# Redesigning a minibinder against a DinB family protein

The target is a DinB family protein from Bacteroidota.

Target sequence: METPQSSKLEIIIPAFRMHTQNFINVLDGISEEDALKRIDGKTNHIIWMAGNFVNVRYGMGYILGLPDLDPYQDFFFMGKTLDENFAYPTIKELKDSFHAISPKVYQKLLEATDEQLAEIFKIDMNISFIKENKLNFIGMCIGREDYLCGQMGLMRRLLDYSGMKYDVNYEIRY

Starting binder sequence: MTKAEELEKAFKEVEPKLSDIQKSGIKSQIERLKNGEPPNPHFVPFFPMFFGDDLSDEEIYEFARVLRE

In silico complex, binder last:
């Protein structure tokens, strides 16, 4: 496994790589029909959760200076959800976007310097113990990925699938 | 209506179900708009992460519409 330029990312790199595997594993075997089910009308569905995971990968890229825009941000954020002909992206489409952005983010994480990671990055959430810099918001993005995997793992069991597995595909190197 | 007033209206619709941190984030955007400033350009990309679990798709849409330039 490649070593990041900044020692501050040494634990982030393995987490990022394992979360790539977790995204694949947590979606494995789920039908498109089941991925759109909400439990008792109380939860988001798996497509929303996976869409947010993809959006988080684009968000890390944004923090690190990538120009790539999440192609589904408008579906989940900007109004296609109000169209009565609305169709969520499929699991396949989300996987395609995930695998398009994730290697670019991985490379940027490896290249990030201490100076870049210390740069001010304010989103105005006003959480007093979180210094508003790129490093801390990368860390929050990693945490969101764990949260989403936890939610999707529970949804799998509620939909009569096995829980999320920790299999590794060693051909994926990001 | 001004954009500040639109954002205040959307905020009041959802305020009872928001945490103090979520309220603080939106209030910061309202204050920026009242001072003639645009919303923080970094706030919008992370809105789904901080609010998406608590808002309906329609509620998210209303905030996104107002928070865009």
């Amino acid at each position: 496994m490649e070593t990041p330029q900044s020692s501050k990312l040494e634990i982030i790199i393995p987490a990022f790589r394992m979360h790539t595997q977790n995204f694949i594993n947590v979606l494995d075997g789920i039908s498109e029909e089941d991925a759109l089910k909400r439990i008792d009308g109380k939860t988001n569905h798996i497509i929303w959760m996976a869409g947010n995971f993809v959006n988080v990968r684009y968000g890390m890229g944004y923090i690190l200076g990538l120009p790539d825009l999440d192609p589904y941000q408008d579906f989940f954020f900007m109004g296609k959800t109000l169209d009565e002909n609305f169709a969520y992206p499929t699991i396949k489409e989300l996987k395609d976007s995930f695998h398009a952005i994730s290697p670019k983010v991985y490379q940027k994480l490896l290249e990030a310097t201490d100076e870049q990671l210390a740069e001010i990055f304010k989103i105005d959430m006003n959480i007093s113990f979180i210094k508003e810099n790129k490093l801390n918001f990368i860390g929050m993005c990693i945490g969101r990925e764990d949260y989403l995997c936890g939610q999707m793992g529970l949804m799998r069991r509620l939909l009569d699938y096995s829980g999320m597995k920790y299999d590794v595909n060693y051909e994926i190197r990001y | 209506m001004t954009k500040a007033e639109e954002l205040e209206k959307a905020f009041k619709e959802v305020e009872p179900k928001l945490s103090d941190i979520q309220k603080s984030g939106i209030k910061s955007q309202i204050e920026r708009l009242k001072n003639g400033e645009p919303p923080n350009p970094h706030f919008v990309p992370f809105f789904p992460m901080f609010f998406g679990d608590d808002l309906s798709d329609e509620e998210i849409y209303e905030f996104a519409r107002v928070l865009r330039e």

All structures and binding outcomes described here are computational predictions, and none has been measured.

1. The first trial changes binder proline 41 to lysine, and the design ranks about level with the start. The proline, in helix 3, only grazes target Tyr62, whereas the lysine forms a backbone hydrogen bond to it. That bond does not use the new charged side chain and brings no evident advantage. The starting sequence remains the working design.

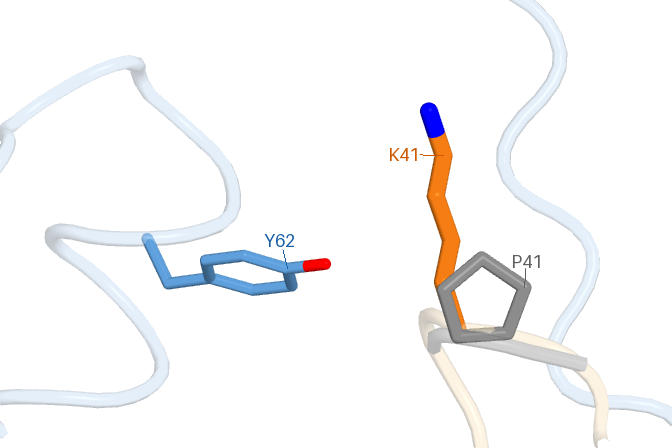
Proline 41 to lysine beside target Tyr62, with the old side chain in gray, the new one in orange and target residues in blue. Here and below, any dashes link polar atoms that lie close in one sampled model; the discussion ignores those that don't recur across predictions.

2. Changing binder isoleucine 21 to serine leaves predicted binding essentially unchanged. From helix 2, the isoleucine rests against target Met125 and Ile127, while the smaller serine reaches only Ile127. Elsewhere, binder Tyr61 gains contact with target Phe77. A large hydrophobic side chain appears dispensable at position 21, but with nothing gained, isoleucine stays.

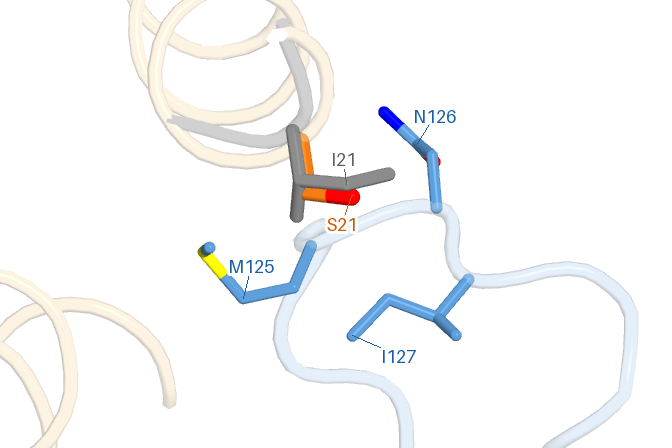
Isoleucine 21 to serine, with target Met125, Asn126 and Ile127.

3. This trial changes binder alanine 64 to glycine, which is predicted to strengthen binding. In helix 4, the alanine lies against target Phe77 and Met78, and the glycine retains only a glancing contact with Phe77. The contacts do not explain the gain, and glycine usually makes a helix less stable. Gly64 enters the working design.

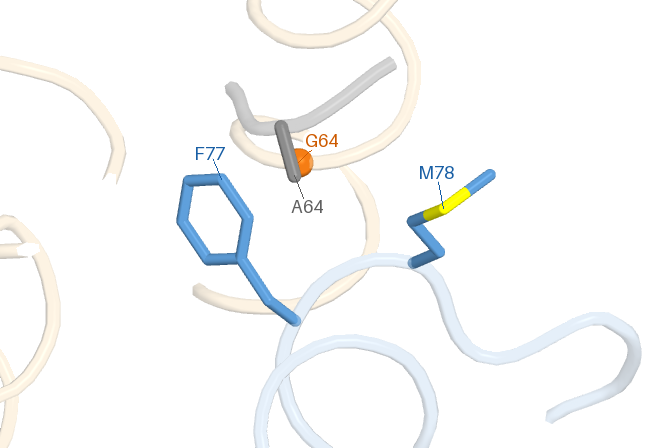
Alanine 64 to glycine, with target Phe77 and Met78.

4. Three binder changes come together: glutamine 29 to glutamate, phenylalanine 43 to isoleucine and tyrosine 61 to arginine. The design ranks far lower. In helix 2, Glu29 loses the glutamine's hydrogen bond to target Asp124, plausibly because both side chains are now negative. Binder Asn40 also lets go of Asp124, although binder Ser24 and Ser28 gain hydrogen bonds to it. In helix 3, Ile43 gives up the ring's contact with target Met125. In helix 4, Arg61 keeps target Leu82 and exchanges Met78 for Phe77 and Gly79. No single change can be blamed, and none is kept.

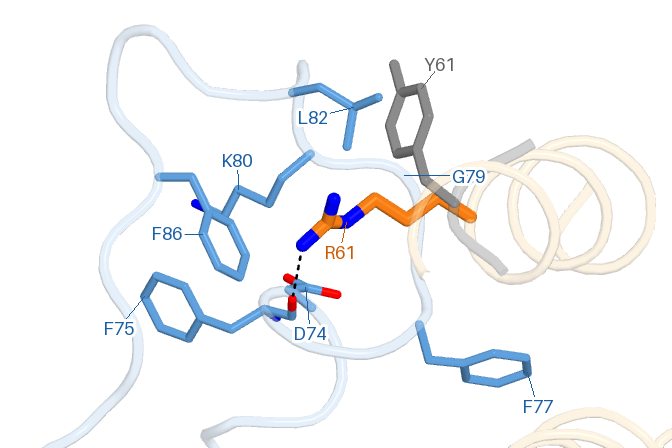
Tyrosine 61 to arginine, with target residues including Phe77, Gly79 and Leu82.

5. The change of binder proline 48 to tryptophan is predicted to weaken binding. The proline in helix 3 touches target Phe77, whereas the large indole ring reaches the target's Trp48, Gly51, Asn52, Asn55 and Phe76. Binder Asp53 gains a hydrogen bond to target Tyr147, but backbone hydrogen bonds are lost from binder Met49 to target Arg144 and from binder Gly52 to target Asn44. In this setting, accommodating the ring may cost more than its contacts return. The working design keeps Pro48.

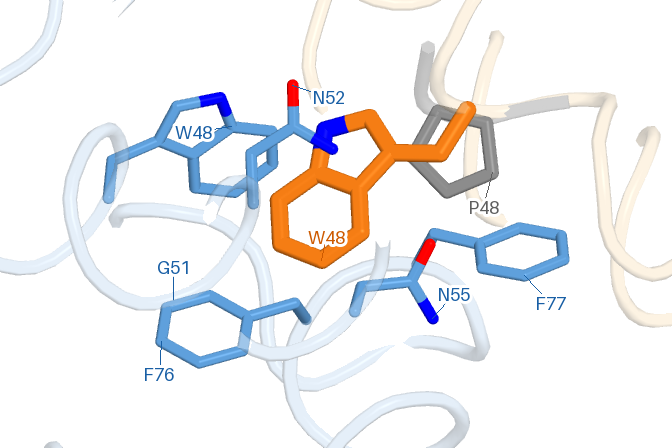
Proline 48 to tryptophan, with target Trp48, Gly51, Asn52, Asn55, Phe76 and Phe77.

6. This trial changes binder proline 45 to valine, proline 48 to tryptophan and glycine 64 to leucine. Together they rank higher than the working design. Val45 sits against target Tyr62 as the proline did, the tryptophan meets the same residues as in trial 5, and Leu64 reaches target Gln73 and Phe77. Binder Phe46 also gains contact with target Cys141. Since tryptophan alone ranks lower, one or both companion changes account for the reversal. Valine may let helix 3 adjust around the ring, or leucine may steady helix 4, but their effects cannot be separated. All three are carried forward.

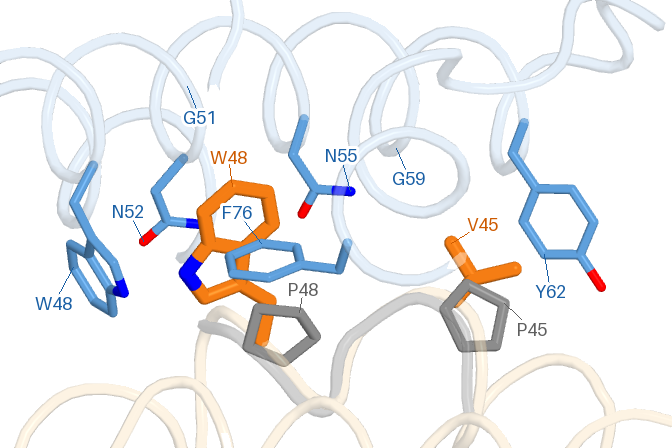
Proline 48 to tryptophan and proline 45 to valine, with target residues including Trp48, Asn52, Asn55, Tyr62 and Phe76.

7. The change of binder isoleucine 21 to serine is tried on the new working design, and the ranking holds about steady. Serine trades hydrophobic contact with target Met125 and Ile127 for a hydrogen bond to the Met125 backbone. Farther away, binder Arg68 loses its salt bridge to target Asp74. Position 21 thus tolerates either residue in both settings, and Ile21 is retained.

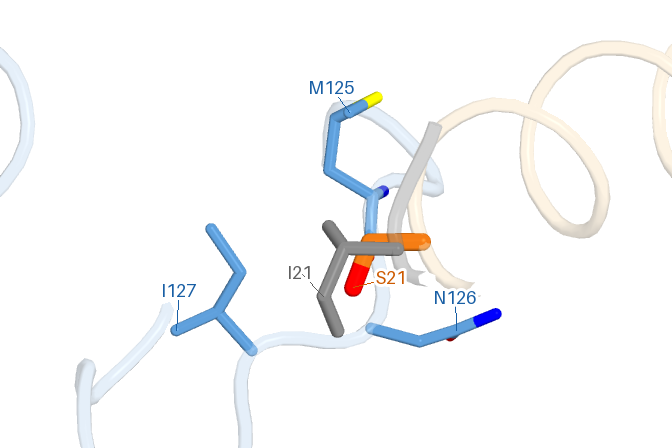
Isoleucine 21 to serine, beside target Met125, Asn126 and Ile127.

8. Changing binder arginine 68 to serine makes little difference to predicted binding. The arginine in helix 4 forms a hydrogen bond to target Gln73 and a salt bridge to Asp74, while the short serine makes no lasting contact. These polar interactions near the end of the chain may be worth little because water competes for the same groups. The working design keeps Arg68.

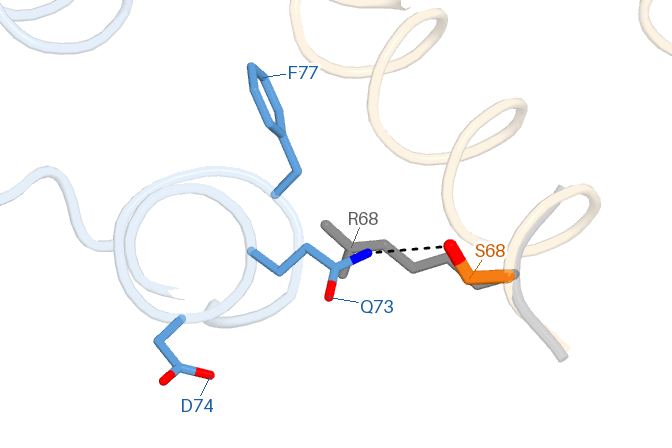
Arginine 68 to serine, with target Gln73, Asp74 and Phe77.

9. This trial changes binder arginine 32 to tyrosine, and the design ranks about the same. From helix 2, the arginine only brushes target Asp124, whereas the tyrosine lies against it and forms a hydrogen bond. Meanwhile binder His42 loses contact with target Ile123, and binder Asp57 and Tyr61 part from target Phe86. The gains and losses may cancel, and the change is not adopted.

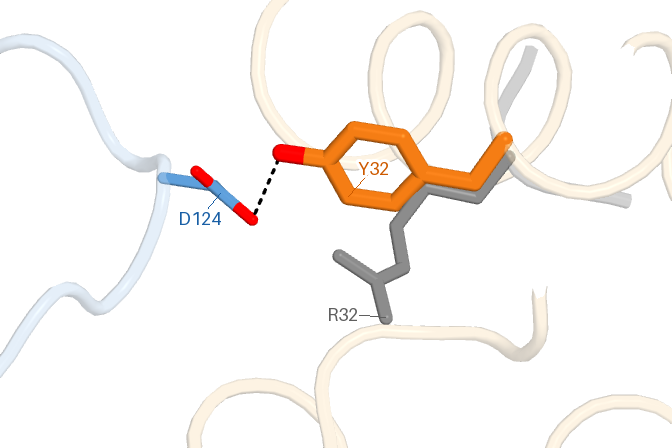
Arginine 32 to tyrosine, with target Asp124.

10. Changing binder histidine 42 to proline is predicted to strengthen binding. Proline preserves the contacts with target Tyr62, Phe121 and Ile123 but gives up hydrogen bonds to Tyr62 and the backbone of target Lys122. Its nonpolar ring may suit this largely hydrophobic patch, and its rigid backbone is often well accommodated near the start of a helix, as here in helix 3. Binder Trp48, Asp57 and Ile60 also gain contact with target Phe75, so some benefit may be indirect. Pro42 joins the working design.

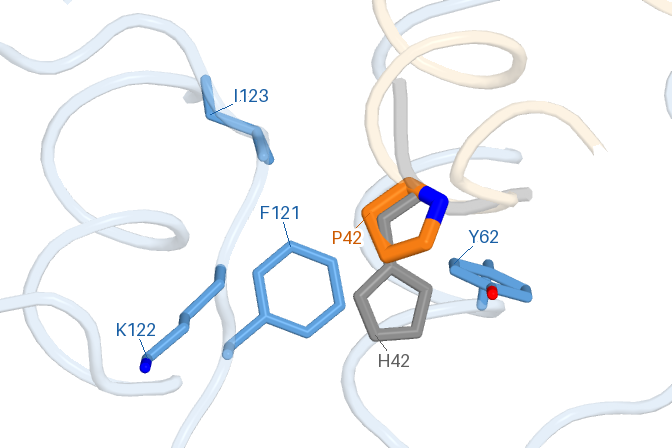
Histidine 42 to proline, with target Tyr62, Phe121, Lys122 and Ile123.

11. With the change of binder tryptophan 48 to lysine, the design ranks far lower. The indole spans target Trp48, Gly51, Asn52, Asn55, Phe75 and Phe76. Lysine leaves this site for target Gln73, forming a hydrogen bond to its backbone, and binder Ile60 loses target Trp48 and Phe75. A slender, charged chain is probably a poor substitute for a broad ring among these aromatic residues. Tryptophan stays.

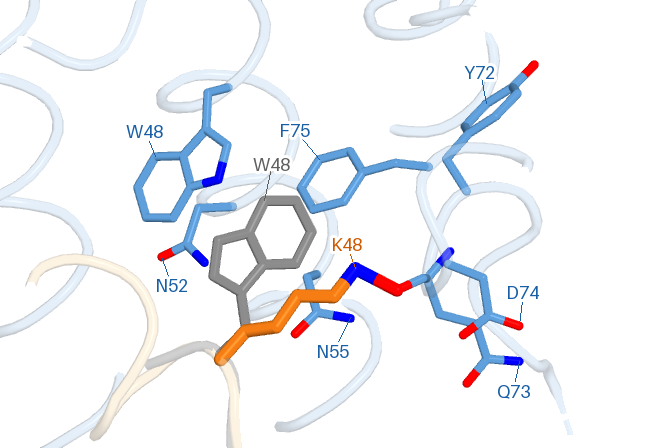
Tryptophan 48 to lysine, with target residues including Trp48, Asn52, Asn55, Gln73 and Phe75.

12. This trial changes binder asparagine 40 to aspartate, which is predicted to weaken binding. From the loop before helix 3, the asparagine forms hydrogen bonds to target Asp124 and the backbone of target Lys122. Aspartate has a similar shape but lacks the amide hydrogen bond donor. It gains a salt bridge to Lys122 while placing a negative charge beside Asp124, and binder Gln29 also loses its bond to Asp124. Repulsion and lost hydrogen bonds probably outweigh the new ion pair. Asn40 is retained.

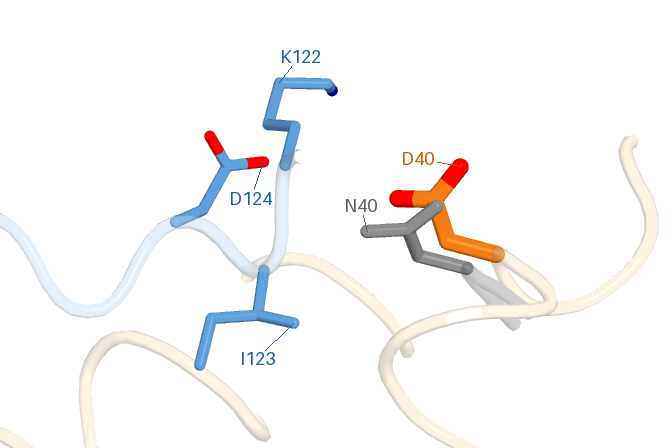
Asparagine 40 to aspartate, with target Lys122, Ile123 and Asp124.

13. Changing binder glutamate 62 to arginine has no clear effect on the ranking. Neither side chain makes a persistent contact with the target from this position in helix 4, which probably explains why reversing the charge is tolerated. Other binder residues lose target Phe75 or gain target Trp48, Gln73 and Phe77, with no apparent net benefit. The working design is unchanged.

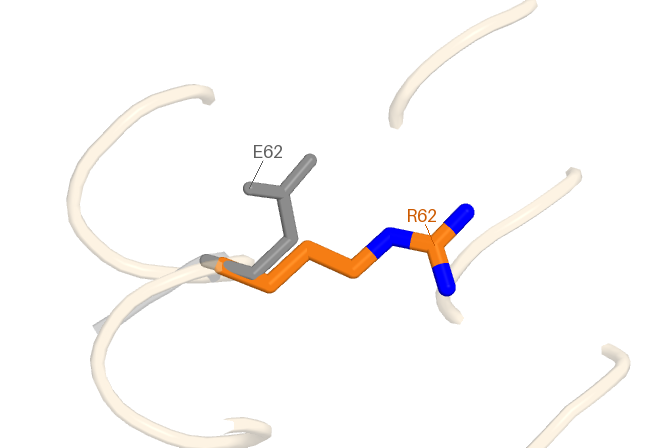
Glutamate 62 to arginine, with no target residue close enough to be drawn.

14. The change of binder proline 41 to lysine is tried beside the new Pro42, and predicted binding stays much the same. Lysine rests against target Tyr62 more fully than proline does, while binder Asn40 loses its hydrogen bond to target Asp124. As in trial 1, extra contact from position 41 earns no clear advantage, and Pro41 remains.

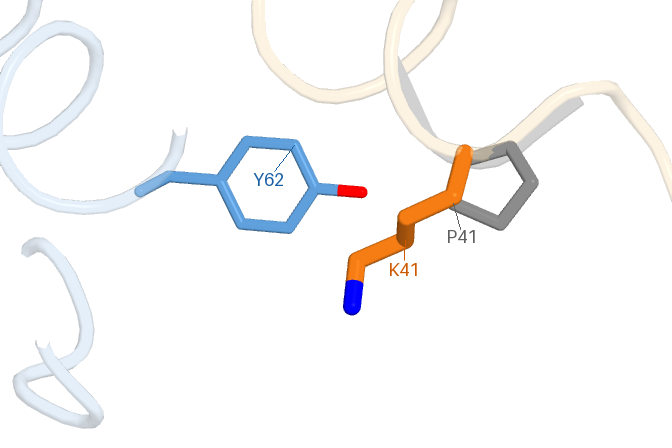
Proline 41 to lysine, with target Tyr62.

15. This trial changes binder methionine 49 to isoleucine, aspartate 57 to valine and tyrosine 61 to lysine. The combination is predicted to weaken binding greatly. In helix 3, Ile49 exchanges target Met140 for Val56 and still touches target Arg144, but loses the backbone hydrogen bond to it. In helix 4, Val57 meets target Trp48 and Phe77 but cannot reproduce the aspartate's salt bridge to target Arg38 or its hydrogen bond to Tyr88. Lys61 keeps target Phe77 and loses Phe86. The missing polar bonds are a plausible cause, although no change is tested alone. All three are discarded.

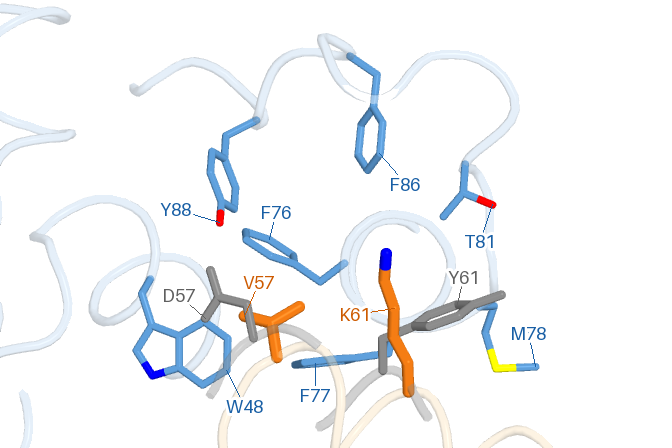
Aspartate 57 to valine and tyrosine 61 to lysine, with target residues including Trp48, Phe77, Phe86 and Tyr88.

16. Three binder changes come together: proline 42 to asparagine, tryptophan 48 to methionine and aspartate 57 to glutamate. The design ranks lower. Asn42 keeps the proline's contacts and restores the hydrogen bonds once made by histidine. Glu57 preserves the bonds to target Arg38 and Tyr88, though it loses Phe75. Met48 retains only target Trp48 from the indole's broad footprint. That shrinkage is a likely contributor, but the other changes may share the cost. None is carried forward.

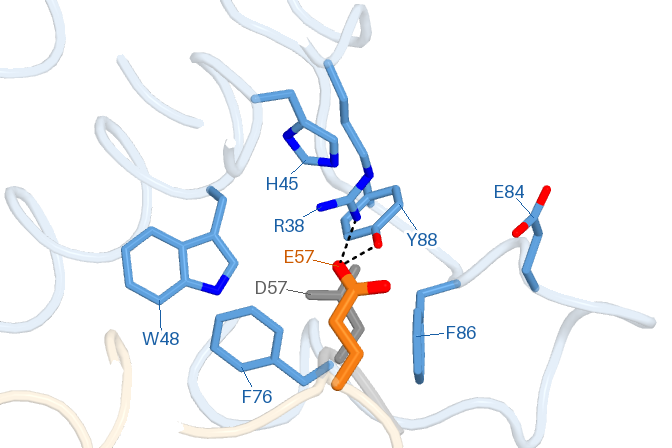
Aspartate 57 to glutamate, with target residues including Arg38, Phe86 and Tyr88.

17. Changing binder tryptophan 48 to arginine is predicted to weaken binding sharply. Of the indole's target partners, arginine keeps only Phe76. Binder Met49 loses its backbone hydrogen bond to target Arg144, and binder Asp57 and Ile60 lose target Phe75. Although arginine ends in a flat group, its charge and flexibility seem, like those of lysine, ill suited to this site. The working design keeps tryptophan.

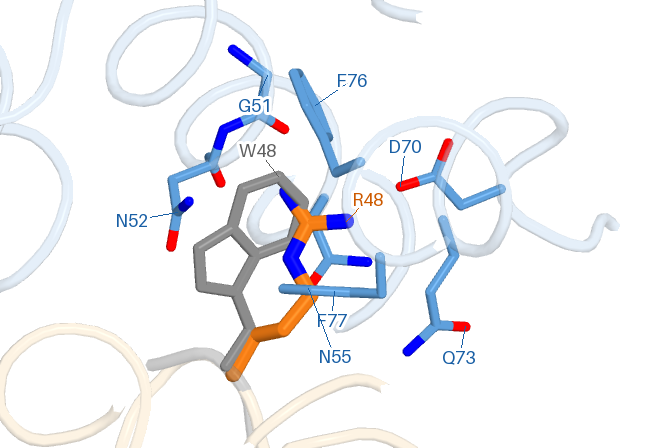
Tryptophan 48 to arginine, with target residues including Gly51, Asn52, Asn55 and Phe76.

The best design overall is the working design from trial 10, which ranks far higher than the start and has a confidently predicted interface. Its net changes are histidine 42 to proline, proline 45 to valine, proline 48 to tryptophan and alanine 64 to leucine.

Final binder sequence: MTKAEELEKAFKEVEPKLSDIQKSGIKSQIERLKNGEPPNPPFVVFFWMFFGDDLSDEEIYEFLRVLRE

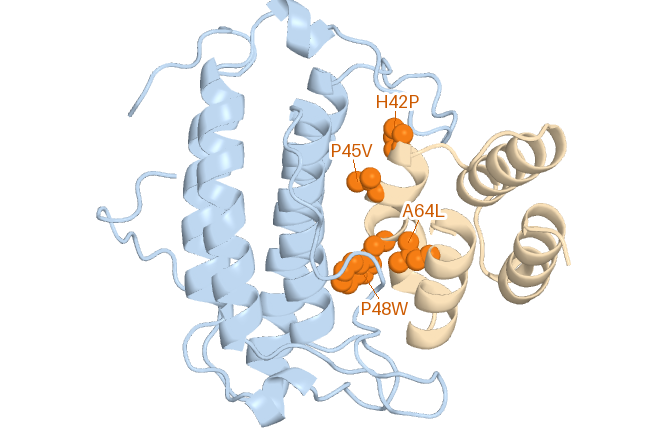
The whole final complex, with the target in pale blue, the binder in pale orange and side chains that differ from the start as orange spheres.

The predictions favor a binder whose helix 3 presents a broad hydrophobic face. Binder Pro42, Val45 and Phe46 cover the region around target Tyr62 and Phe121, while binder Phe43, Met49, Phe50 and Phe51 cover that around target Met125 and Met140. At position 42, compact proline is preferred to histidine despite its lost hydrogen bonds. At position 48, a large aromatic ring is favored in the company of Val45 and Leu64, although tryptophan introduced alone ranks lower.

Around this face, the predictions favor matched polar partners. A neutral amide at binder position 40, and possibly at 29, suits target Asp124. Binder Asp53 pairs with target Arg144, and an acidic side chain at 57 pairs with target Arg38 and Tyr88, though position 53 is never varied and 57 only in combinations. Binder Ile60 and Tyr61 add contact with the target's aromatic residues. Binder positions 21, 32, 41, 62 and 68 tolerate the substitutions tried. The choices to avoid are a positive charge at 48, a negative charge at 40, and combinations that strip away aromatic contacts and polar bonds together.